Designing a minibinder against the ribonuclease VapC

The starting design is a helical minibinder of 71 residues, modelled against the ribonuclease VapC from Phyllobacteriaceae. All structures and binding effects described here are computed estimates, which only experiments could confirm.

Target sequence: MVIDASVAVPWLIETPFSASARRVRPALLLAPSLLLVETTNVLLRYVKIAGALPEPIASRLATLERVIGTFVDDRELLRSATDIAMDNNHKIYDCLYLALSLERGEPLATADRRLAALAEKLGVSVELVVAE

Starting binder sequence: QKEIIKELEKVLKEIIEEYEDLDSADLFLIRIFIAALDKNSNSGDSEKIDKLIRMVVKFIKFLREAQRENQ

This is the structural model for those sequences.
């Protein structure tokens, strides 16, 4: 199972997506290295808005690294992701997750409906995370 | 409070449609706040709703300021 920031962030802070995201429980979790950067970017923005988090961002990211266990270097995915982005006119960041799913034959979990639709078009099985 | 929630949802939806080059973090936070406003539109927890409203107002001000700097 490949996951993106729209699944990881709801694991780390309580949101309307969190109950659905917690139901994503595969034996194997994978992500591009980009996931750590995108998750950090969301958390940093959230702190500017909310003022503070009870637990530091660094501790939350350490938890995420432990849960996922395996990160694939973005450089290994970039050629395939570039082809997907060009062929489908889709942002390169999302296409790294699709490239990983295709390379490893793994399904994708996401709350992003546009990414989910593109994943299905490419023959990637999707577990859709929803607001509850 | 109900009218304020509807107004804030409308503004956030307009920002998605009208602003160019929104950061992925800002797009995801917009979606989170829209979902939170929707979920709490009929909530009896006035303090939780008021905190949510304040966070969304602050976020909208931040997005508007950032957009002006890109012009």
């Amino acid at each position: 199972m490949v996951i993106d920031a729209s699944v990881a962030v709801p694991w780390l802070i309580e949101t309307p997506f969190s109950a659905s995201a917690r139901r994503v429980r595969p034996a194997l979790l994978l992500a591009p290295s980009l996931l750590l950067v995108e998750t950090t970017n969301v958390l940093l923005r959230y702190v500017k808005i909310a003022g503070a988090l009870p637990e530091p961002i660094a501790s939350r990211l350490a938890t995420l690294e432990r849960v996922i266990g395996t990160f694939v270097d973005d450089r290994e995915l970039l050629r395939s992701a570039t082809d997907i982005a060009m062929d489908n006119n889709h942002k390169i960041y999302d296409c790294l997750y699709l490239a990983l799913s295709l390379e490893r034959g793994e399904p994708l979990a996401t709350a992003d409906r546009r990414l989910a639709a593109l994943a299905e078009k490419l023959g990637v099985s999707v577990e859709l995370v929803v607001a509850e | 409070q109900k009218e304020i929630i509807k107004e804030l949802e409308k503004v956030l939806k307009e920002i998605i449609e009208e602003y160019e080059d929104l950061d992925s973090a800002d797009l995801f936070l917009i979606r989170i706040f829209i979902a939170a406003l929707d979920k709490n539109s009929n909530s009896g927890d006035s303090e939780k709703i008021d905190k949510l409203i304040r966070m969304v107002v602050k976020f909208i001000k931040f997005l508007r300021e950032a957009q002006r700097e890109n012009q």

The binder sits on the target mainly through its second helix. Binder A25 rests on target N41 and V42, F28 on target S6, V9 and P10, and L29 on target V42, R45 and Y46. Binder D26 forms a salt bridge with target R45, while I32 and A35 cover the target's T15 to F17 stretch. Binder F33, together with M55, K58 and F59 from the third helix, surrounds target I49. Every swap below is in the binder, and each trial is made from, and compared with, the best design so far.

Trial 1. What does S24N do? Prediction: affinity rises. Serine at this spot in the binder's second helix only grazes target E38 and K91. Asparagine hydrogen-bonds to both and to target D94. Its amide reaches farther and can both donate and accept hydrogen bonds, which probably suits this patch of mixed charges. The swap is carried forward.

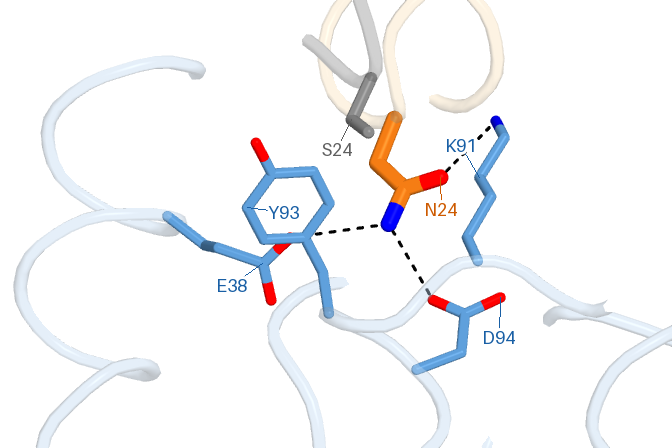
S24N near target E38, K91, Y93 and D94, with the old side chain gray, the new one orange and target residues blue. The close-ups each come from a single predicted structure, whose polar contacts are dashed; only those that persist from model to model count as bonds in the text.

Trial 2. How does F28M/K39E fare? Prediction: affinity stays about level. Binder M28 keeps the phenylalanine's contacts with target S6, V9 and V42, and trades P10 for A5, so a flexible chain seems able to stand in for the ring. Binder position 39 hardly reaches the target with either charge. Neither swap is kept.

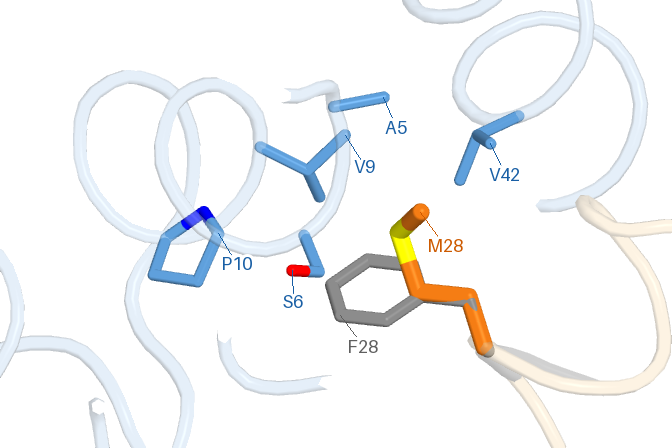
F28M beside target A5, S6, V9, P10 and V42.

Trial 3. What follows from L27R/F28N? Prediction: affinity rises. Binder N28 gives up the ring's packing on target V9 and P10 but hydrogen-bonds to the backbone of target S6. Binder R27 sits near target K91 and R114, like charges that would not be expected to help, although acidic target D94 and D112 are also nearby. Binder R31 gains contact with target F17 and a hydrogen bond to the backbone of target A111, while binder N24 loses its bonds to target K91 and D94. The new backbone bonds may contribute, but neither swap can be credited alone. Both are carried forward.

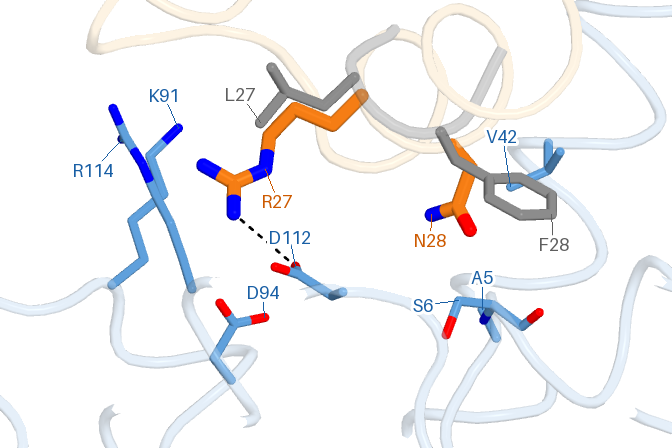
L27R/F28N among target S6, V42, K91, D94, D112 and R114.

Trial 4. Does N28T/F59Y make a difference? Prediction: affinity barely moves. Binder T28 still touches target V42 but loses the bond to target S6, and binder Y59 lies against target I49 as phenylalanine did. The S6 bond therefore looks dispensable, at least in this pairing. The best design so far is unchanged.

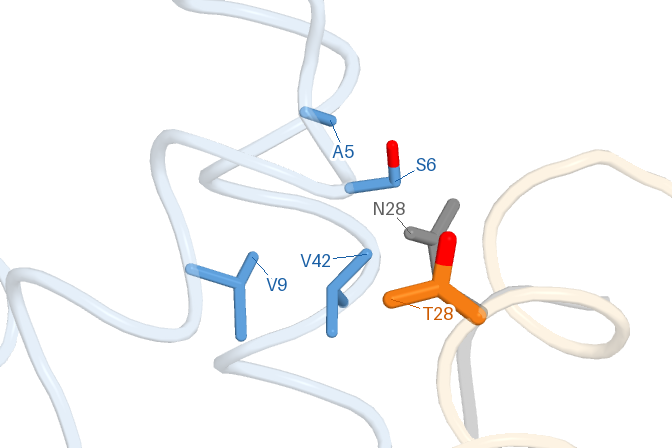
N28T beside target A5, S6, V9 and V42.

Trial 5. What happens with Q1M/R31A? Prediction: affinity falls sharply. Binder position 1 has no lasting target contact before or after. Binder R31, however, lies along target F17, A111 and D112, bonding to the A111 backbone and forming a salt bridge with D112. Alanine touches only target T15 and F17. Losing the arginine's reach and charge is the likelier cause, and both swaps are dropped.

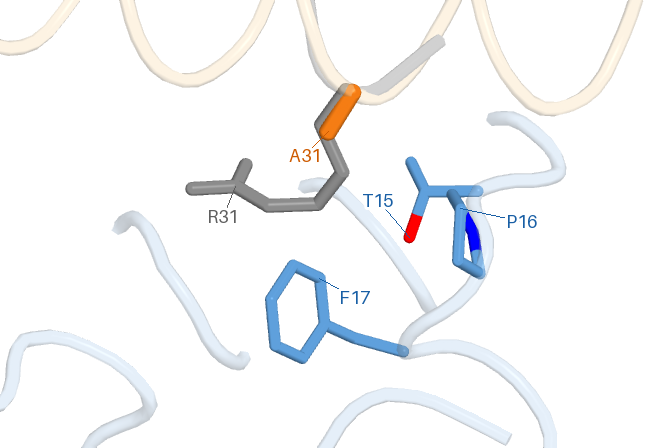
R31A near target T15, P16 and F17, with the old binder laid onto the new pose.

Trial 6. What is the effect of N24Y? Prediction: there is a large fall in affinity. Binder N24 hydrogen-bonds to target E38. Tyrosine instead packs against target A5 and E38 and bonds to target D4 and the S6 backbone, while binder N28 loses its own bond to S6. The new contacts do not explain the fall, though the ring may be too bulky for this polar site. Asparagine stays.

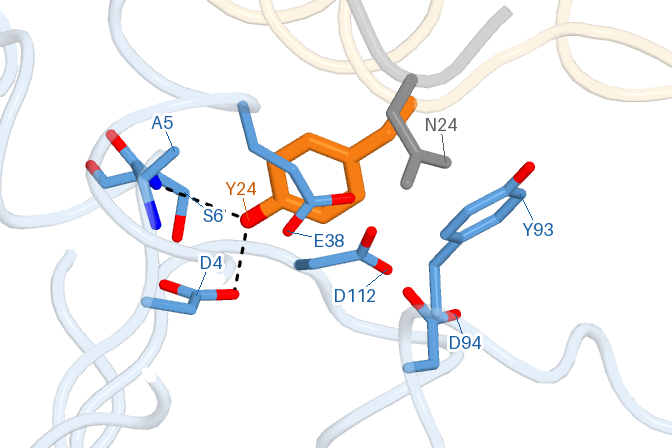
N24Y among target D4, A5, S6, E38 and D94.

Trial 7. Where does N28Y/F59L lead? Prediction: affinity is essentially unchanged. Binder Y28 packs against target A5, S6 and D112, giving up the S6 backbone bond and the contact with target V42. Binder L59 still covers target I49. Position 28 appears to accept very different side chains, and position 59 seems not to need a ring. The pair is set aside.

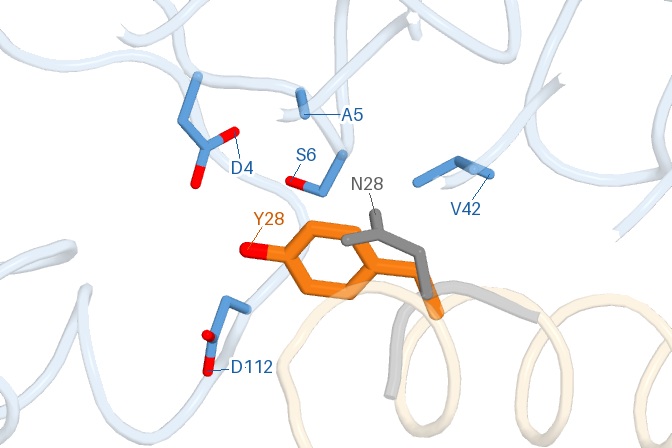
N28Y beside target A5, S6, V42 and D112.

Trial 8. How does R27Q/A36V turn out? Prediction: affinity falls. Glutamine removes the binder's positive charge near target K91 and R114, but only brushes target K91 and D112. Binder V36 makes fuller contact with target P16 than alanine did. Meanwhile, binder N28 and R31 lose their bonds to the target backbone. Arginine may be useful near the target's aspartates, or valine may nudge the helix out of place; the pair cannot tell us which. Neither is retained.

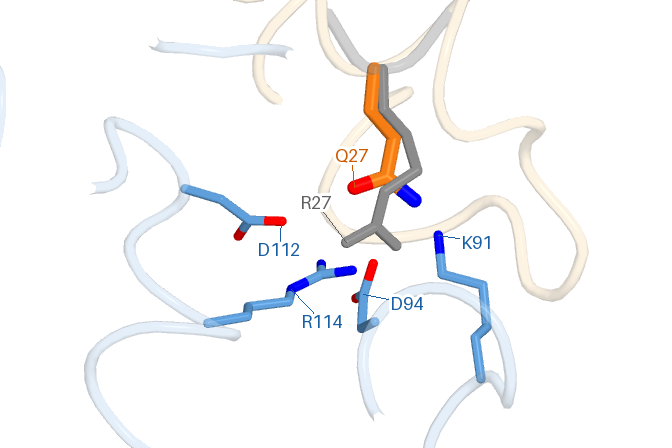
R27Q near target K91, D94, D112 and R114.

Trial 9. What does A25Y bring? Prediction: affinity drops steeply. Binder A25 sits against N41 and V42 on a target helix. Tyrosine keeps these contacts and adds target R45, but binder D23 loses both its hydrogen bond to target N41 and its salt bridge with R45, and binder N28 loses its bond to target S6. A large ring probably disturbs the close fit between the helices. Alanine is kept.

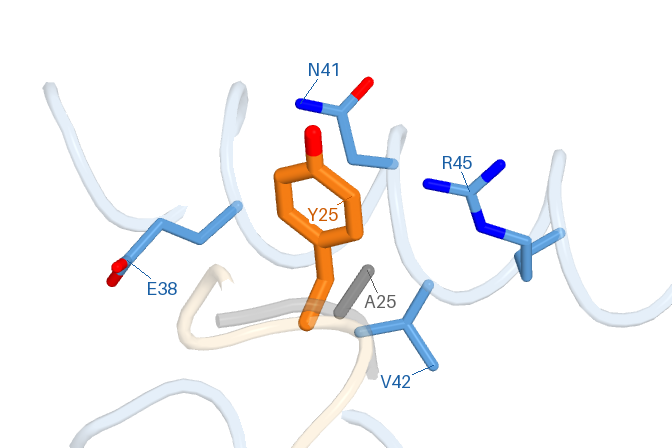
A25Y against target E38, N41, V42 and R45.

Trial 10. What comes of D26E/L29M? Prediction: affinity falls by a wide margin. Binder E26 still pairs with target R45, and binder M29 touches target V42, R45 and Y46 just as leucine did, so these contacts offer no explanation. Hydrogen bonds from binder D23, N28 and R31 disappear, hinting that one or both longer side chains shift the binder. Both swaps are discarded.

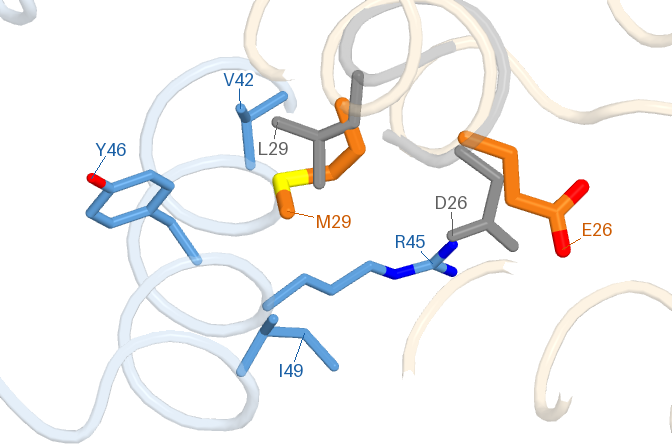
D26E/L29M beside target V42, R45, Y46 and I49.

Trial 11. How does the binder respond to A25P/L29R? Prediction: affinity falls heavily. The binder can no longer be placed reliably, so there are no new contacts to read. Proline could distort the helix where binder A25 meets target N41 and V42. Arginine would bring a positive charge beside target R45, where binder L29 provides nonpolar packing. Either could be responsible, and neither goes forward.

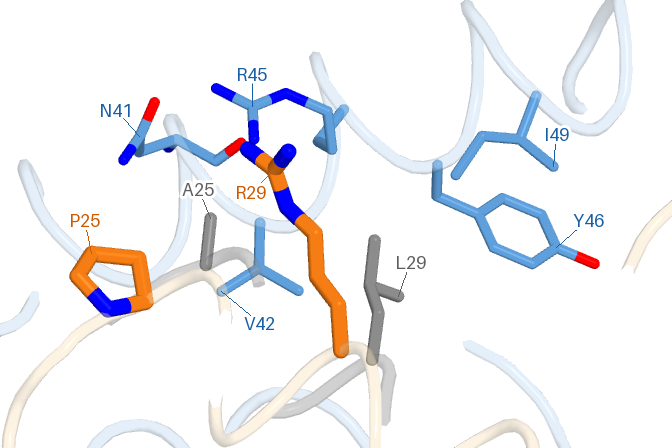
A25P/L29R near target N41, V42, R45 and Y46, with the variant laid onto the earlier design's pose.

Trial 12. What about D26S/F33V? Prediction: the fall in affinity is large. The modelled position of the binder is too uncertain to interpret. Serine cannot form the salt bridge that binder D26 makes with target R45, and valine has less reach toward target I49 than binder F33. Both losses are plausible causes, and the original residues remain.

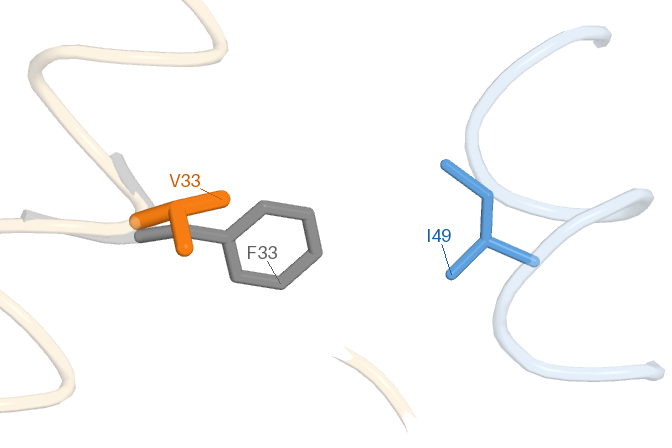
F33V near target I49, with the variant laid onto the earlier design's pose.

Trial 13. What results from F59Y/F62M? Prediction: affinity rises. In the binder's third helix, Y59 keeps the contact with target I49, and M62 packs on I49 too, whereas F62 lay against target R45. Farther away, binder N24 now bonds to target N41 and the E38 backbone. A flexible methionine may fit better around the nonpolar I49. F59Y brought no gain as part of trial 4, which points toward M62 without isolating it. Both swaps join the best design so far.

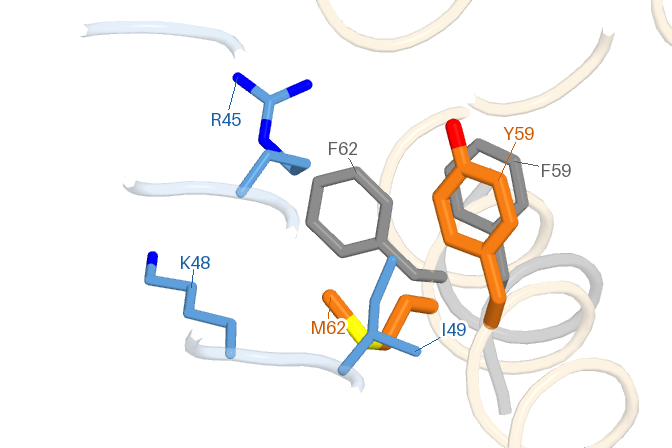
F59Y/F62M around target R45, K48 and I49.

Trial 14. Does E9I/K39V matter? Prediction: affinity holds roughly steady. Binder position 9, in the first helix, makes no stable target contact with either residue. Binder V39 touches target P16, as the lysine does in the best design so far, so this contact appears not to need a charge. The swaps are not adopted.

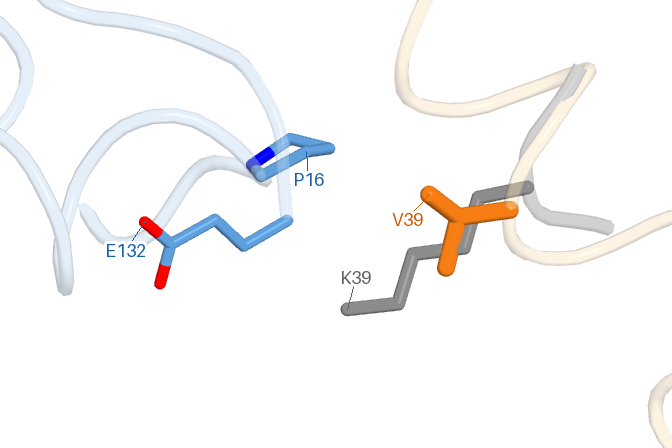
K39V near target P16 and E132.

Trial 15. What changes with I16D/F33Y? Prediction: affinity remains much the same. Binder I16 has no consistent target contact, whereas aspartate forms a salt bridge with target R114. Binder Y33 preserves the ring's packing on target I49. The extra bridge brings no net benefit, perhaps because charge pairs at an interface's edge compete with water. The pair is left behind.

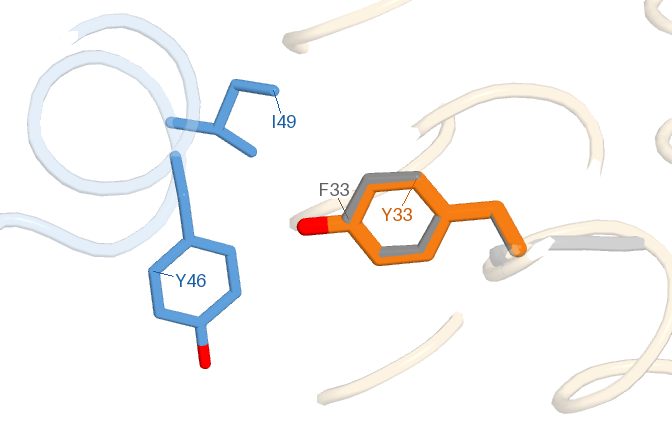
F33Y beside target Y46 and I49.

Trial 16. What is the outcome of R31A/A66D? Prediction: affinity falls a long way. Binder A31 retains only target F17, losing the arginine's backbone bond to target A111 and its salt bridge with target D112. Binder position 66 stays clear of the target in both forms. As in trial 5, a large fall accompanies R31A with a partner that makes no contact, which strengthens the case for the arginine. Both swaps are rejected.

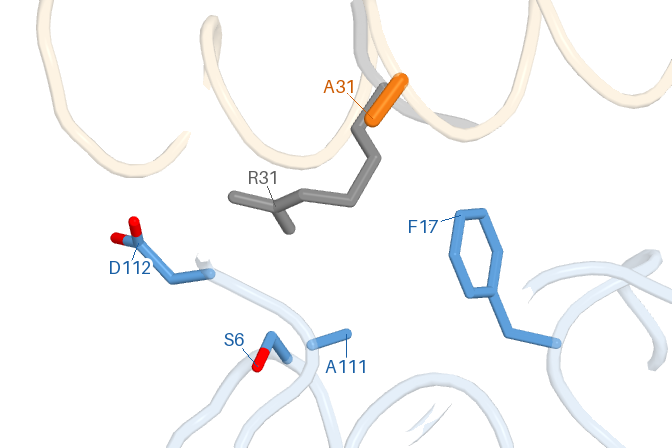
R31A near target S6, F17, A111 and D112.

Trial 17. How does A25I compare? Prediction: affinity falls sharply. Binder A25 by now touches target N41, V42 and R45. Isoleucine keeps only the first two, and binder D23 and N24 lose their respective bonds to target N41 and the E38 backbone. With tyrosine also disfavored on its own, the likely reason is that this spot has room only for a small side chain. Alanine stays.

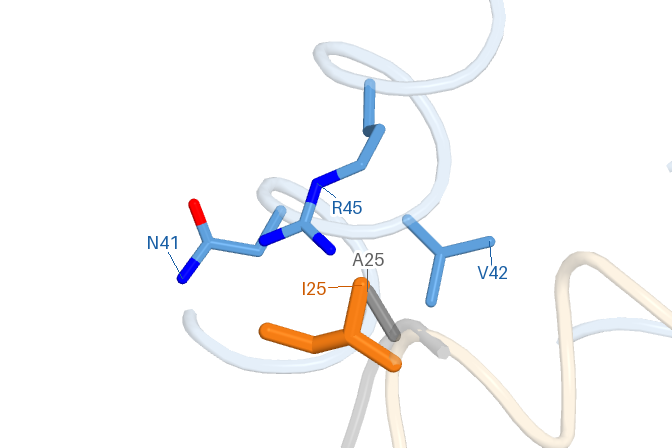
A25I against target N41, V42 and R45.

Trial 18. What does Y59F/A66D do? Prediction: affinity shows no real change. Binder F59 packs on target I49 like the tyrosine, suggesting that the hydroxyl adds little. Binder D66 forms a salt bridge with target R45 that alanine could not, but binder D23 loses its own bridge to R45, so one may simply replace the other. A66D seems tolerated here, further implicating R31A in trial 16. Neither swap is kept.

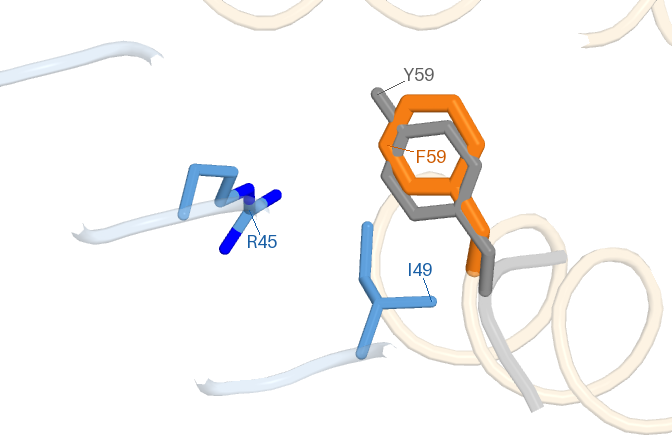
Y59F beside target R45 and I49.

The best design overall is the one from trial 13, carrying S24N/L27R/F28N/F59Y/F62M. Its predicted affinity is far above that of the starting design, and its interface is modelled with confidence. In this complex, binder R27 forms salt bridges with target D94 and D112 despite lying near target K91.

Final binder sequence: QKEIIKELEKVLKEIIEEYEDLDNADRNLIRIFIAALDKNSNSGDSEKIDKLIRMVVKYIKMLREAQRENQ

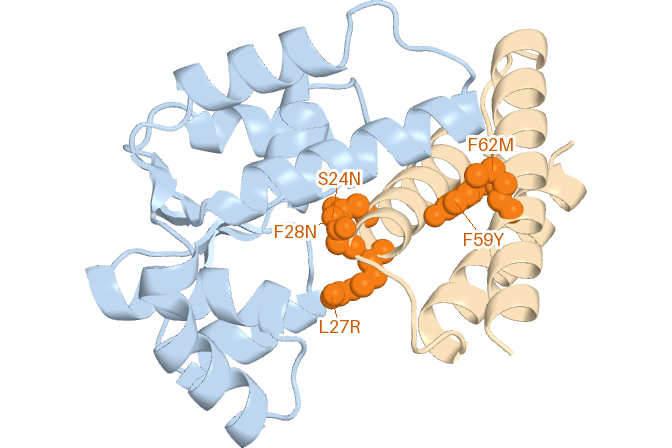
The whole final complex, with the target pale blue, the binder pale orange and the side chains that differ from the start as orange spheres.

What does this target want from a binder? The predictions favor a closely fitting second helix, with a small alanine at binder position 25 against target N41 and V42, and a compact amide at 24 bonding near target E38. They favor arginine at binder position 31, reaching target A111 and D112. On the less direct evidence of paired swaps, they also favor arginine at 27 near the target's aspartates, aspartate at 26 opposite target R45, and leucine at 29 against target V42 and Y46. Around target I49, the preferred arrangement is an aromatic ring at binder position 33, nonpolar packing from 59 and probably methionine at 62. Binder positions 28 and 39 appear permissive.

The predictions argue against bulk at binder positions 24 and 25, shortening R31, and altering D26 or L29 casually, since even the conservative D26E/L29M is costly. Extra salt bridges at the margins bring no predicted net gain.